Sequence changes in a minibinder against a DUF2513 domain-containing protein

The target is a DUF2513 domain-containing protein from Erysipelothrix.

Target sequence: MTLNIDCIRDVLMTYITKKTDASKIITQADLNLEMYSEQDVTDSLRHIHNEHIGTVEFSDSYDYNPKQTYIIGITDHGLSFVDAVKDPTLFEEFKNIIAAKYPIYDLSIFVYGYHAYLATKYGRTTDDRNTVQ

Starting binder sequence: MSIKELIKAFLKPSARTGKELLELADKIENGVDKQSNAAKLIVMADFYDEFDPAFFKNLKKAIKKALQ

Here is the predicted structure of the unmutated complex.
Amino acid sequence: MTLNIDCIRDVLMTYITKKTDASKIITQADLNLEMYSEQDVTDSLRHIHNEHIGTVEFSDSYDYNPKQTYIIGITDHGLSFVDAVKDPTLFEEFKNIIAAKYPIYDLSIFVYGYHAYLATKYGRTTDDRNTVQ
Amino acid sequence: MSIKELIKAFLKPSARTGKELLELADKIENGVDKQSNAAKLIVMADFYDEFDPAFFKNLKKAIKKALQ
């Protein structure tokens, strides 16, 4: 299973854009991410599911069918990651930083590292410090 | 000495940063996916290092000891 962090970002951003109301069902096919292979999109959904960023119902047909793979929703953990990846400049910057620190990384390392990186960049750790014990 | 107590002494538990660190620390201390959750906490500490290197050095040391 490959990790394509760009594809993961695009899956999440596209889902948020297309999910216009709670009753709308969004399949993998509905994402229409033609710049990525079907396997890259499938693997990205598997990463999103396994790391609890979102809940996905996968096709269990003998021949995998992206019209039968549904994105149920994005978790609170996933929504914070969606907010974190909205700025493409910071996202590209962090991709270079994390790859230098962790030449082999999984999605969880990327997500948790990015949240910490953004917190330091915005100075949130200074505001978050416990000044009263 | 616990990972959770170190985090509470440094960061507000109600802040988003504090909540994420405390959730990971709780899982590690309760033996839930210790290696995976420790890796997550260590990567966050690597990025926080510039704000208080001594604290985060001690935090990483406590995490590694908890994995033994």

All structures and binding effects described here are predicted by computation, and none has been measured in a laboratory.

Step 1 makes the change F47->Y in helix 3 of the binder, which is predicted to be strongly deleterious. In the starting design, the first parent sequence, the phenylalanine sits among target residues F94, I97, I98, K101, G113, A116 and Y117. With tyrosine, the binder can no longer be placed reliably. This largely nonpolar pocket probably offers the added hydroxyl too little room or no hydrogen-bond partner.

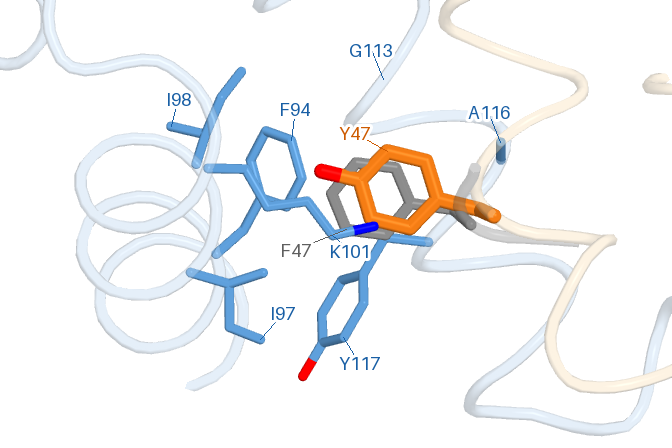
Binder change F47->Y, with the old side chain in gray, the new one in orange, and target residues including F94, I97 and Y117 in blue. Here and below, any dashes link polar atoms that lie close in one sampled model; a bond that most other predictions lack is treated as absent in the text.

Step 2 tries E50->D in the binder loop after helix 3, and predicted affinity is lower. The glutamate only grazes target T120, yet the aspartate variant has no dependable bound model. Aspartate keeps the charge and is one methylene shorter, and so light a contact does not explain the loss.

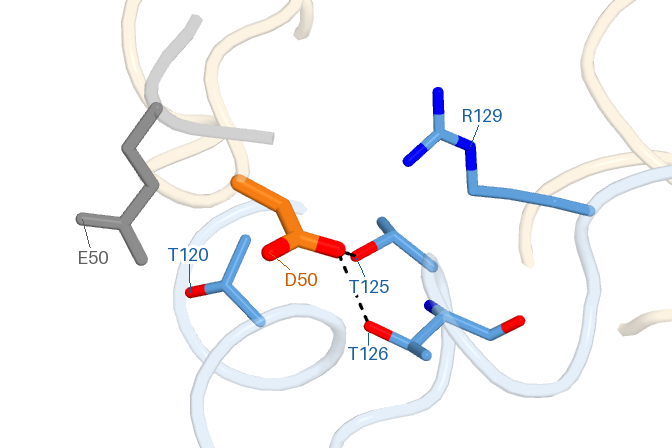
Binder change E50->D, shown with target T120, T125, T126 and R129.

Step 3 introduces R16->P in binder helix 2, a change computed to be favorable. The arginine hydrogen bonds to target S80 but also lies against target R124, bringing two positive charges together. Proline rests on target D128 instead. Relief of that repulsion may help, as may a more rigid backbone near the start of a helix, where proline is often well tolerated. The gain comes even though binder T17 loses its hydrogen bond to target D128 and binder Y48 leaves target A116. This variant becomes the parent sequence.

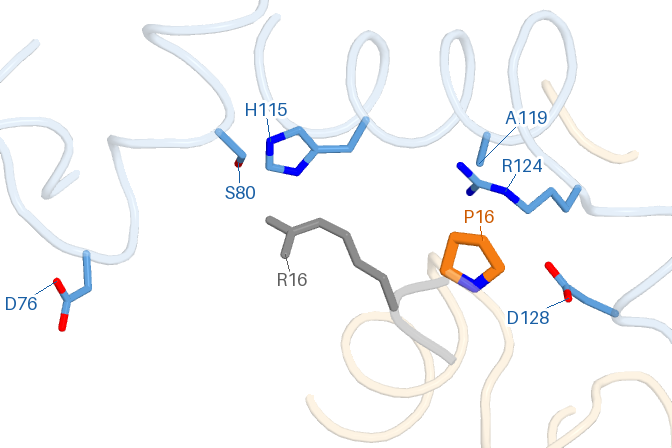
Binder change R16->P, with target residues including S80, R124 and D128.

Step 4 combines F10->S in binder helix 1 with K12->Y in the following loop, and the variant is expected to be a weaker binder. In the parent sequence, F10 makes a backbone hydrogen bond with target N130, while K12 bonds to the backbones of target D127 and D128 and lies along target D128 to N130. Neither replacement holds a lasting contact, and binder K8, A15 and D52 also lose interactions with this stretch. Its release probably accounts for the decline, though the two changes cannot be judged separately.

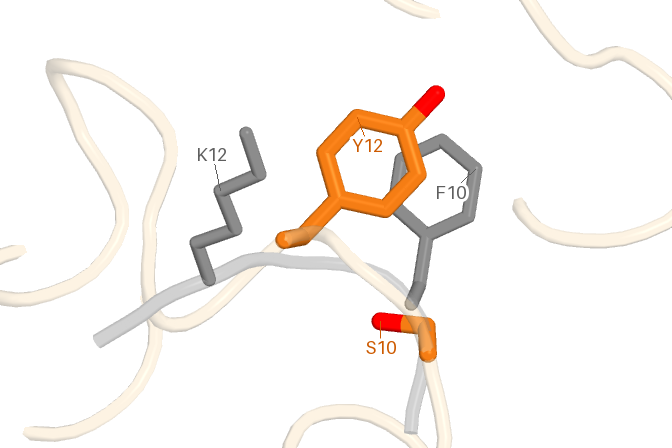
Binder changes F10->S and K12->Y, with the old binder superimposed on the new pose and no target residue near enough to draw.

Step 5 pairs F10->K with A15->S in the binder's first loop, and together they are predicted to be beneficial. Lysine keeps the backbone hydrogen bond to target N130, and serine touches target D128 as alanine does. The differences lie elsewhere: binder T17 gains hydrogen bonds to target D128, and binder L11 settles against target R129. These may outweigh the loss of the contacts of binder Y48 and F51 with target T120, and of the salt bridge between binder D52 and target R129. Both changes enter the parent sequence, with neither credited alone.

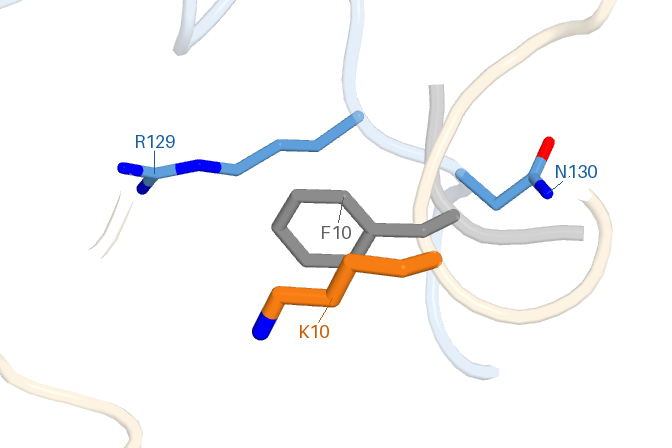
Binder change F10->K beside target R129 and N130.

Step 6 applies F47->Y to the updated parent sequence, and predicted affinity is far lower. Here the phenylalanine occupies the same pocket and also makes a backbone hydrogen bond to target T120. Tyrosine again yields no trustworthy complex. The same result in two backgrounds suggests that the hydroxyl itself is the problem.

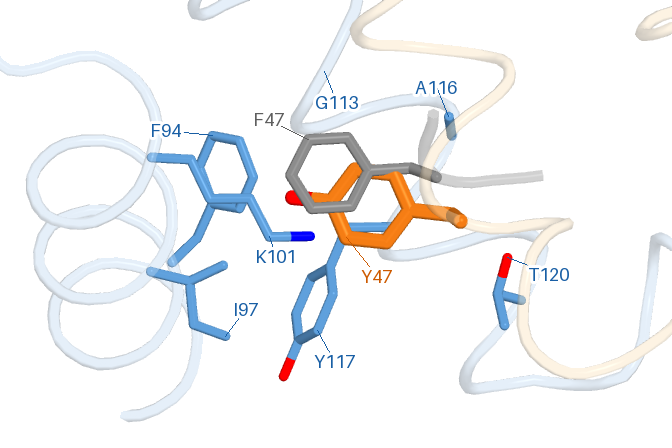
Binder change F47->Y among target residues including F94, K101, Y117 and T120.

Step 7, K8->Y in binder helix 1, is computed to be unfavorable. Both residues make a backbone hydrogen bond to target N130, and the only contact lost is between binder V43 and target G113, away from the changed helix. Tyrosine trades a flexible, charged side chain for a ring, but the contacts give no clear reason why that matters.

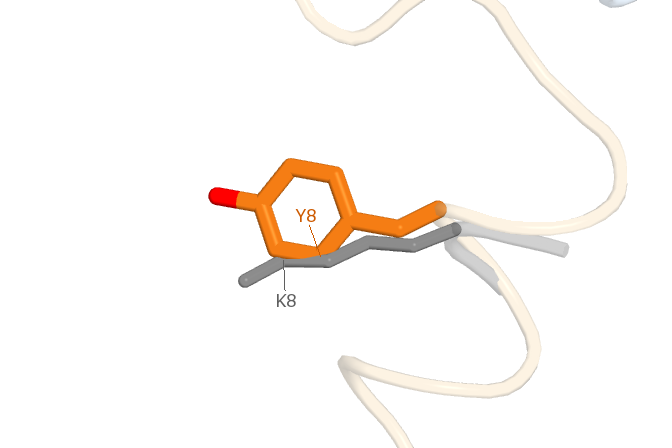
Binder change K8->Y, with no target residue close enough to be shown.

Step 8 makes the change T17->Y in binder helix 2, and the result is expected to be a much weaker binder. Threonine fits against target D128 and hydrogen bonds to it through both backbone and side chain. With tyrosine, the binding mode becomes uncertain. Tyrosine also has a hydroxyl, but carries it at the far end of a ring, probably too far out to reproduce this close fit.

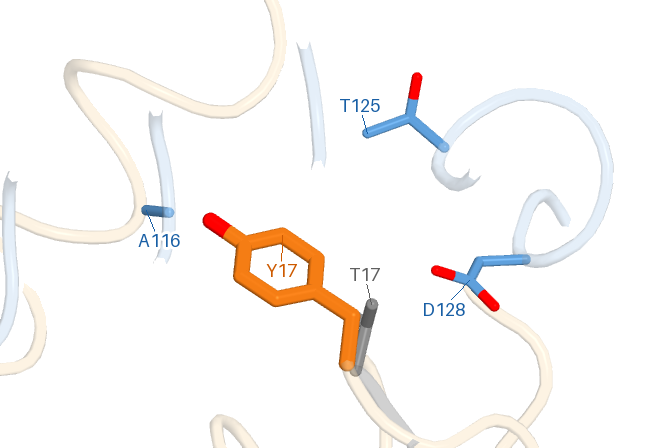
Binder change T17->Y, shown with target A116, T125 and D128.

Step 9 tests D46->M in binder helix 3, which is computed to be highly unfavorable. The aspartate forms a salt bridge with target K101 and a hydrogen bond with target Y102, beside the pocket that holds binder F47. Methionine has no charge and is a poor hydrogen-bond partner, and no convincing complex emerges. The rim of this pocket seems to need a polar partner even though its interior is nonpolar.

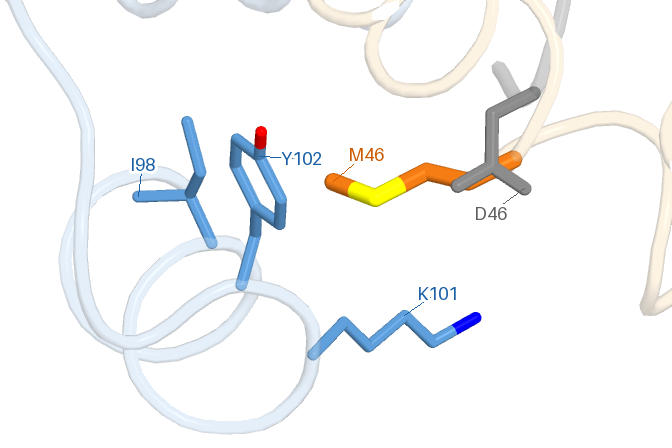
Binder change D46->M near target I98, K101 and Y102.

In step 10, K40->Q in binder helix 3, predicted affinity drops sharply. The lysine lies against target Y112, whereas the glutamine variant cannot be positioned with confidence. A long aliphatic chain ending in a positive charge suits an aromatic neighbor, and the shorter, neutral glutamine may be a poor substitute in both respects.

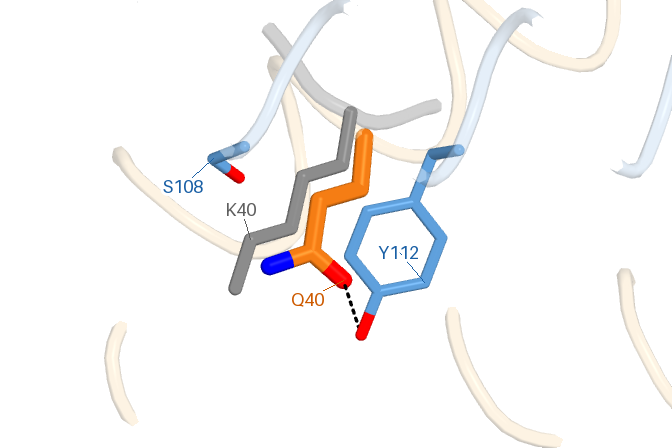
Binder change K40->Q beside target S108 and Y112.

Step 11 combines the binder changes T17->N and F47->Y, and the pair is predicted to be strongly deleterious. It alters both the threonine bonded to target D128 and the ring in the target's nonpolar pocket, leaving no reliable bound structure. Because F47->Y alone has a similar effect on this parent sequence, the step says little about asparagine at position 17.

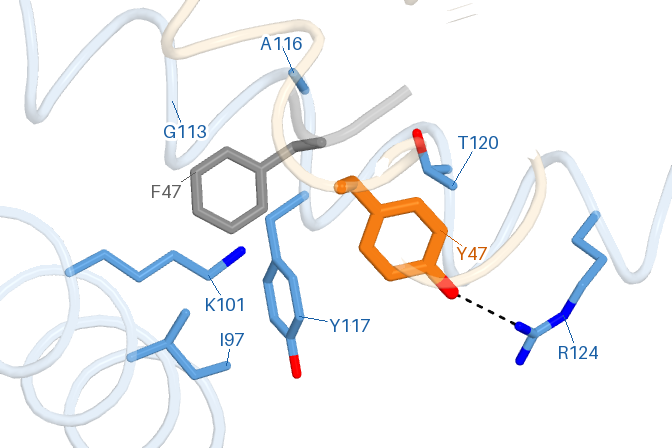
Binder change F47->Y in the double variant, with target residues including I97, Y117, T120 and R124.

Step 12 tries Y48->V in binder helix 3, and a far weaker binder is expected. Tyrosine spans target A116 and T125, while valine leaves the binder's placement unresolved. The short, branched side chain probably cannot cover the same surface, and it is also generally less at home in a helix.

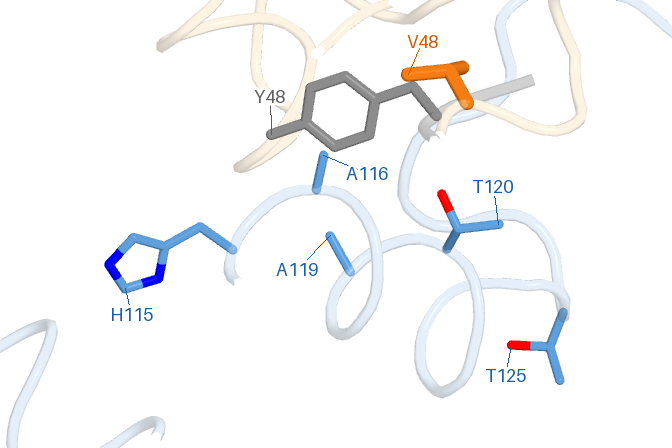
Binder change Y48->V, with target residues including A116, T120 and T125.

Step 13 introduces L11->Q in the binder's first loop and is computed to be unfavorable. Leucine rests on target D128 and R129 and makes a backbone hydrogen bond to target N130, whereas glutamine keeps no persistent contact. The binder shifts, and its helix 3 picks up contacts with target Y102, A119 and T120. Meanwhile binder K8 and K10 lose their hydrogen bonds to target N130, and binder K12 loses its bond to target D127. The cost may lie more in this wider loosening than in the leucine's own contacts.

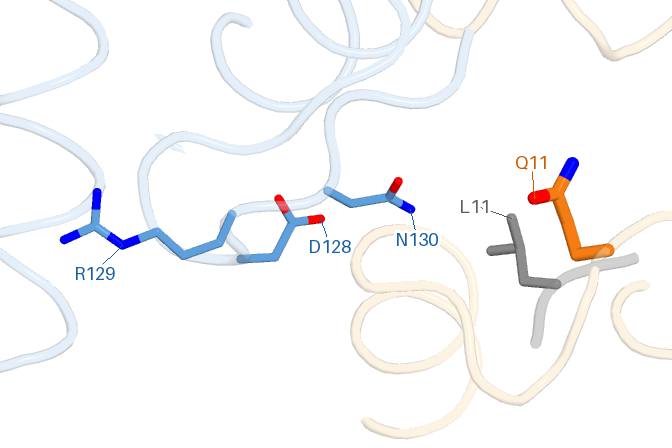
Binder change L11->Q, shown with target D128, R129 and N130.

Step 14 makes the change L11->Y at the same position, and predicted affinity is higher. Tyrosine stays against target D128 and R129, though without the backbone bond to target N130. Binder Y48 gains a backbone hydrogen bond to target R129, which may help offset the closer approach of binder K10 to that residue's like charge. The parent sequence now carries Y11.

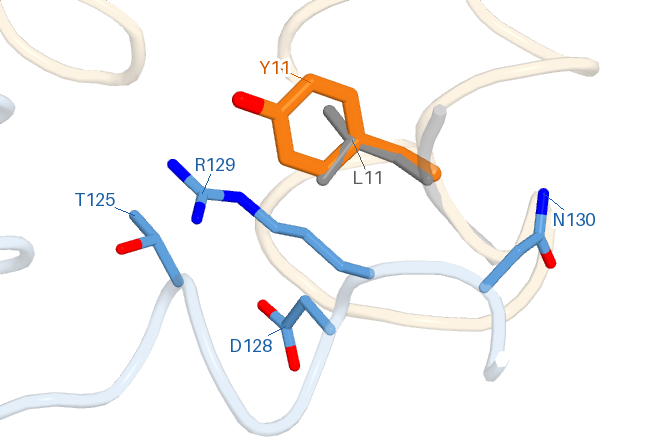
Binder change L11->Y beside target T125, D128, R129 and N130.

Step 15, F47->W in the binder, is predicted to be strongly deleterious. Tryptophan remains in the pocket but lacks the phenylalanine's contact with target I98 and its backbone hydrogen bond to target T120. Binder V43 also leaves target G113, although binder L24 gains a contact with target Y112. The larger ring probably seats less well. Taken with the tyrosine results, this suggests a pocket closely matched to phenylalanine.

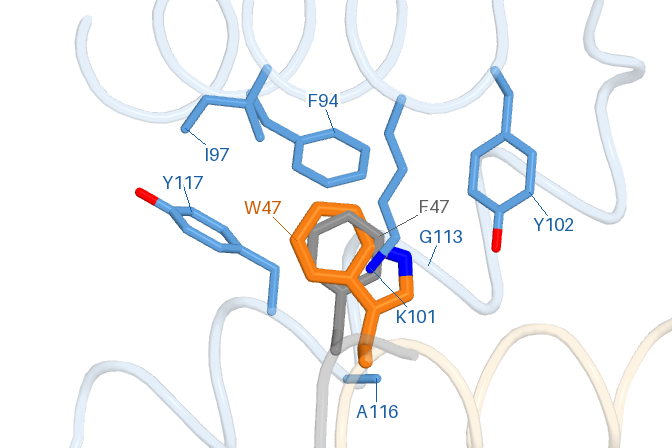
Binder change F47->W among target residues including F94, I97, Y102 and Y117.

Step 16 joins the reversion K10->F with I42->Q in binder helix 3, and predicted affinity is much lower. Phenylalanine keeps the backbone bond to target N130 and replaces the like-charge approach to target R129 with direct packing. Position 42 only brushes target Y102 with either residue. Binder D46 loses its salt bridge to target K101, and binder Y48 and D49 lose their backbone hydrogen bond and salt bridge to target R129. The return of binder D52's bridge to target R129, and of contacts with target T120, apparently does not compensate. Either change could be responsible.

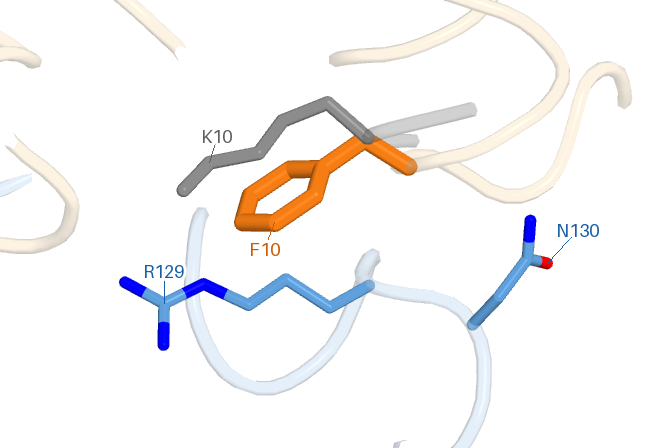
Binder change K10->F next to target R129 and N130.

Step 17 combines T17->E with D49->E in binder helix 3, and the variant is expected to bind more weakly. At position 17, glutamate exchanges the hydrogen bonds to target D128 for a salt bridge with target R124. At position 49, the longer acid loses the salt bridge to target R129 and finds no stable partner. Binder K8 and K10 also release target N130, while some packing is gained on target S108, Y112 and T120. The two effects cannot be separated, but the new contacts seem to be worth less than those they displace.

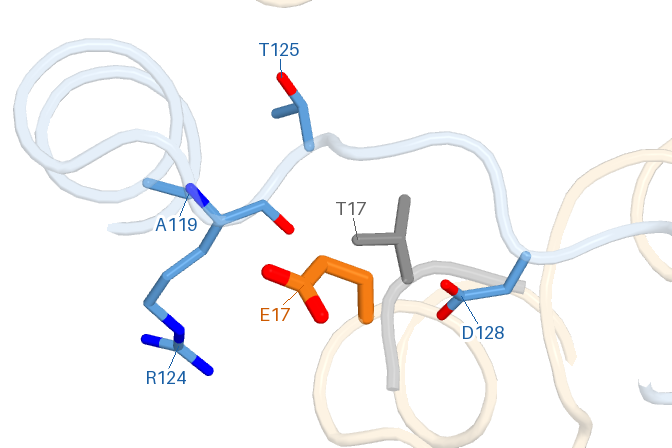
Binder change T17->E, shown with target A119, R124, T125 and D128.

Step 18 tests Y11->H in the binder's first loop, which is predicted to be beneficial. Tyrosine presses against target D128 and R129, whereas histidine only skims these residues and target N130. No new interaction explains the gain, though the smaller ring may suit the shape of the loop. The change is kept.

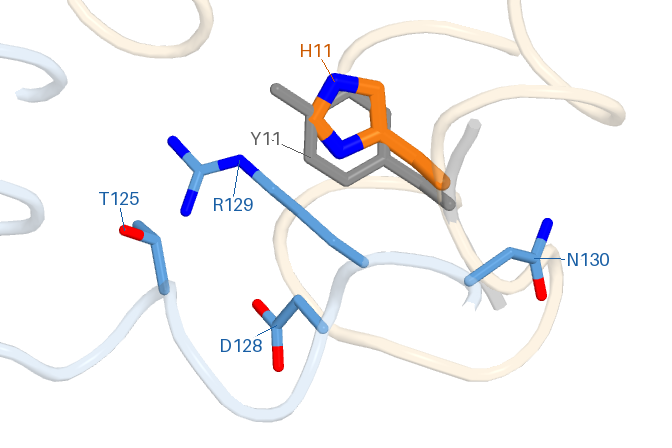
Binder change Y11->H near target T125, D128, R129 and N130.

The best design overall carries F10->K, L11->H, A15->S and R16->P. It is expected to be a much stronger binder than the starting design, and its interface is modelled with confidence.

Final binder sequence: MSIKELIKAKHKPSSPTGKELLELADKIENGVDKQSNAAKLIVMADFYDEFDPAFFKNLKKAIKKALQ

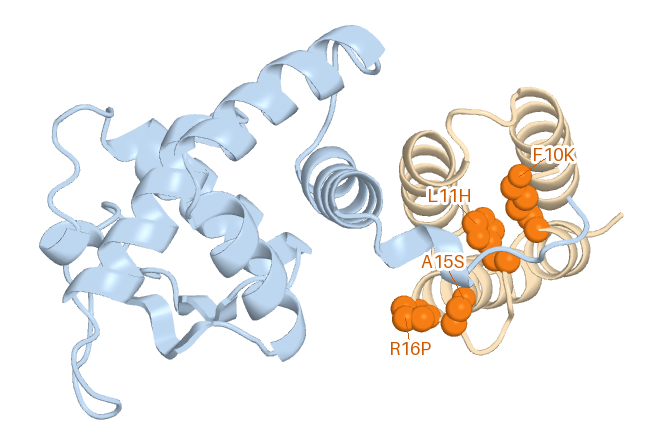
The whole final complex, with the target in pale blue, the binder in pale orange and the side chains that differ from the start as orange spheres.

The predictions favor a binder that holds two parts of this target. The first is a mostly helical face, met by binder helix 3. Position 47 is best left as phenylalanine, in the pocket lined by target F94, I97, I98 and Y117. Around it, the models favor aspartate at 46 for target K101 and Y102, lysine at 40 for target Y112, and a large side chain such as tyrosine at 48 for target A116 and T125. Binder L24, V43 and M44 add nonpolar contacts and binder E20 hydrogen bonds to target H115, but these positions are untested.

The second part is the target stretch from D127 to N130, held largely by backbone hydrogen bonds from binder K8, A9, K10 and K12. Here the predictions favor a small hydrogen-bonding threonine at binder position 17 for target D128, proline over arginine at 16, and histidine or, less so, tyrosine at 11. Binder K10 and S15 are supported as a pair, and binder D49, which bridges to target R129, is tested only alongside another change.

The predictions argue against enlarging the ring at binder position 47 or adding a hydroxyl to it, removing the charge at 40 or 46, shrinking 48, and putting a bulky residue at 17. They also disfavor variants that gain contacts elsewhere while giving up the backbone pairing with target D127 to N130.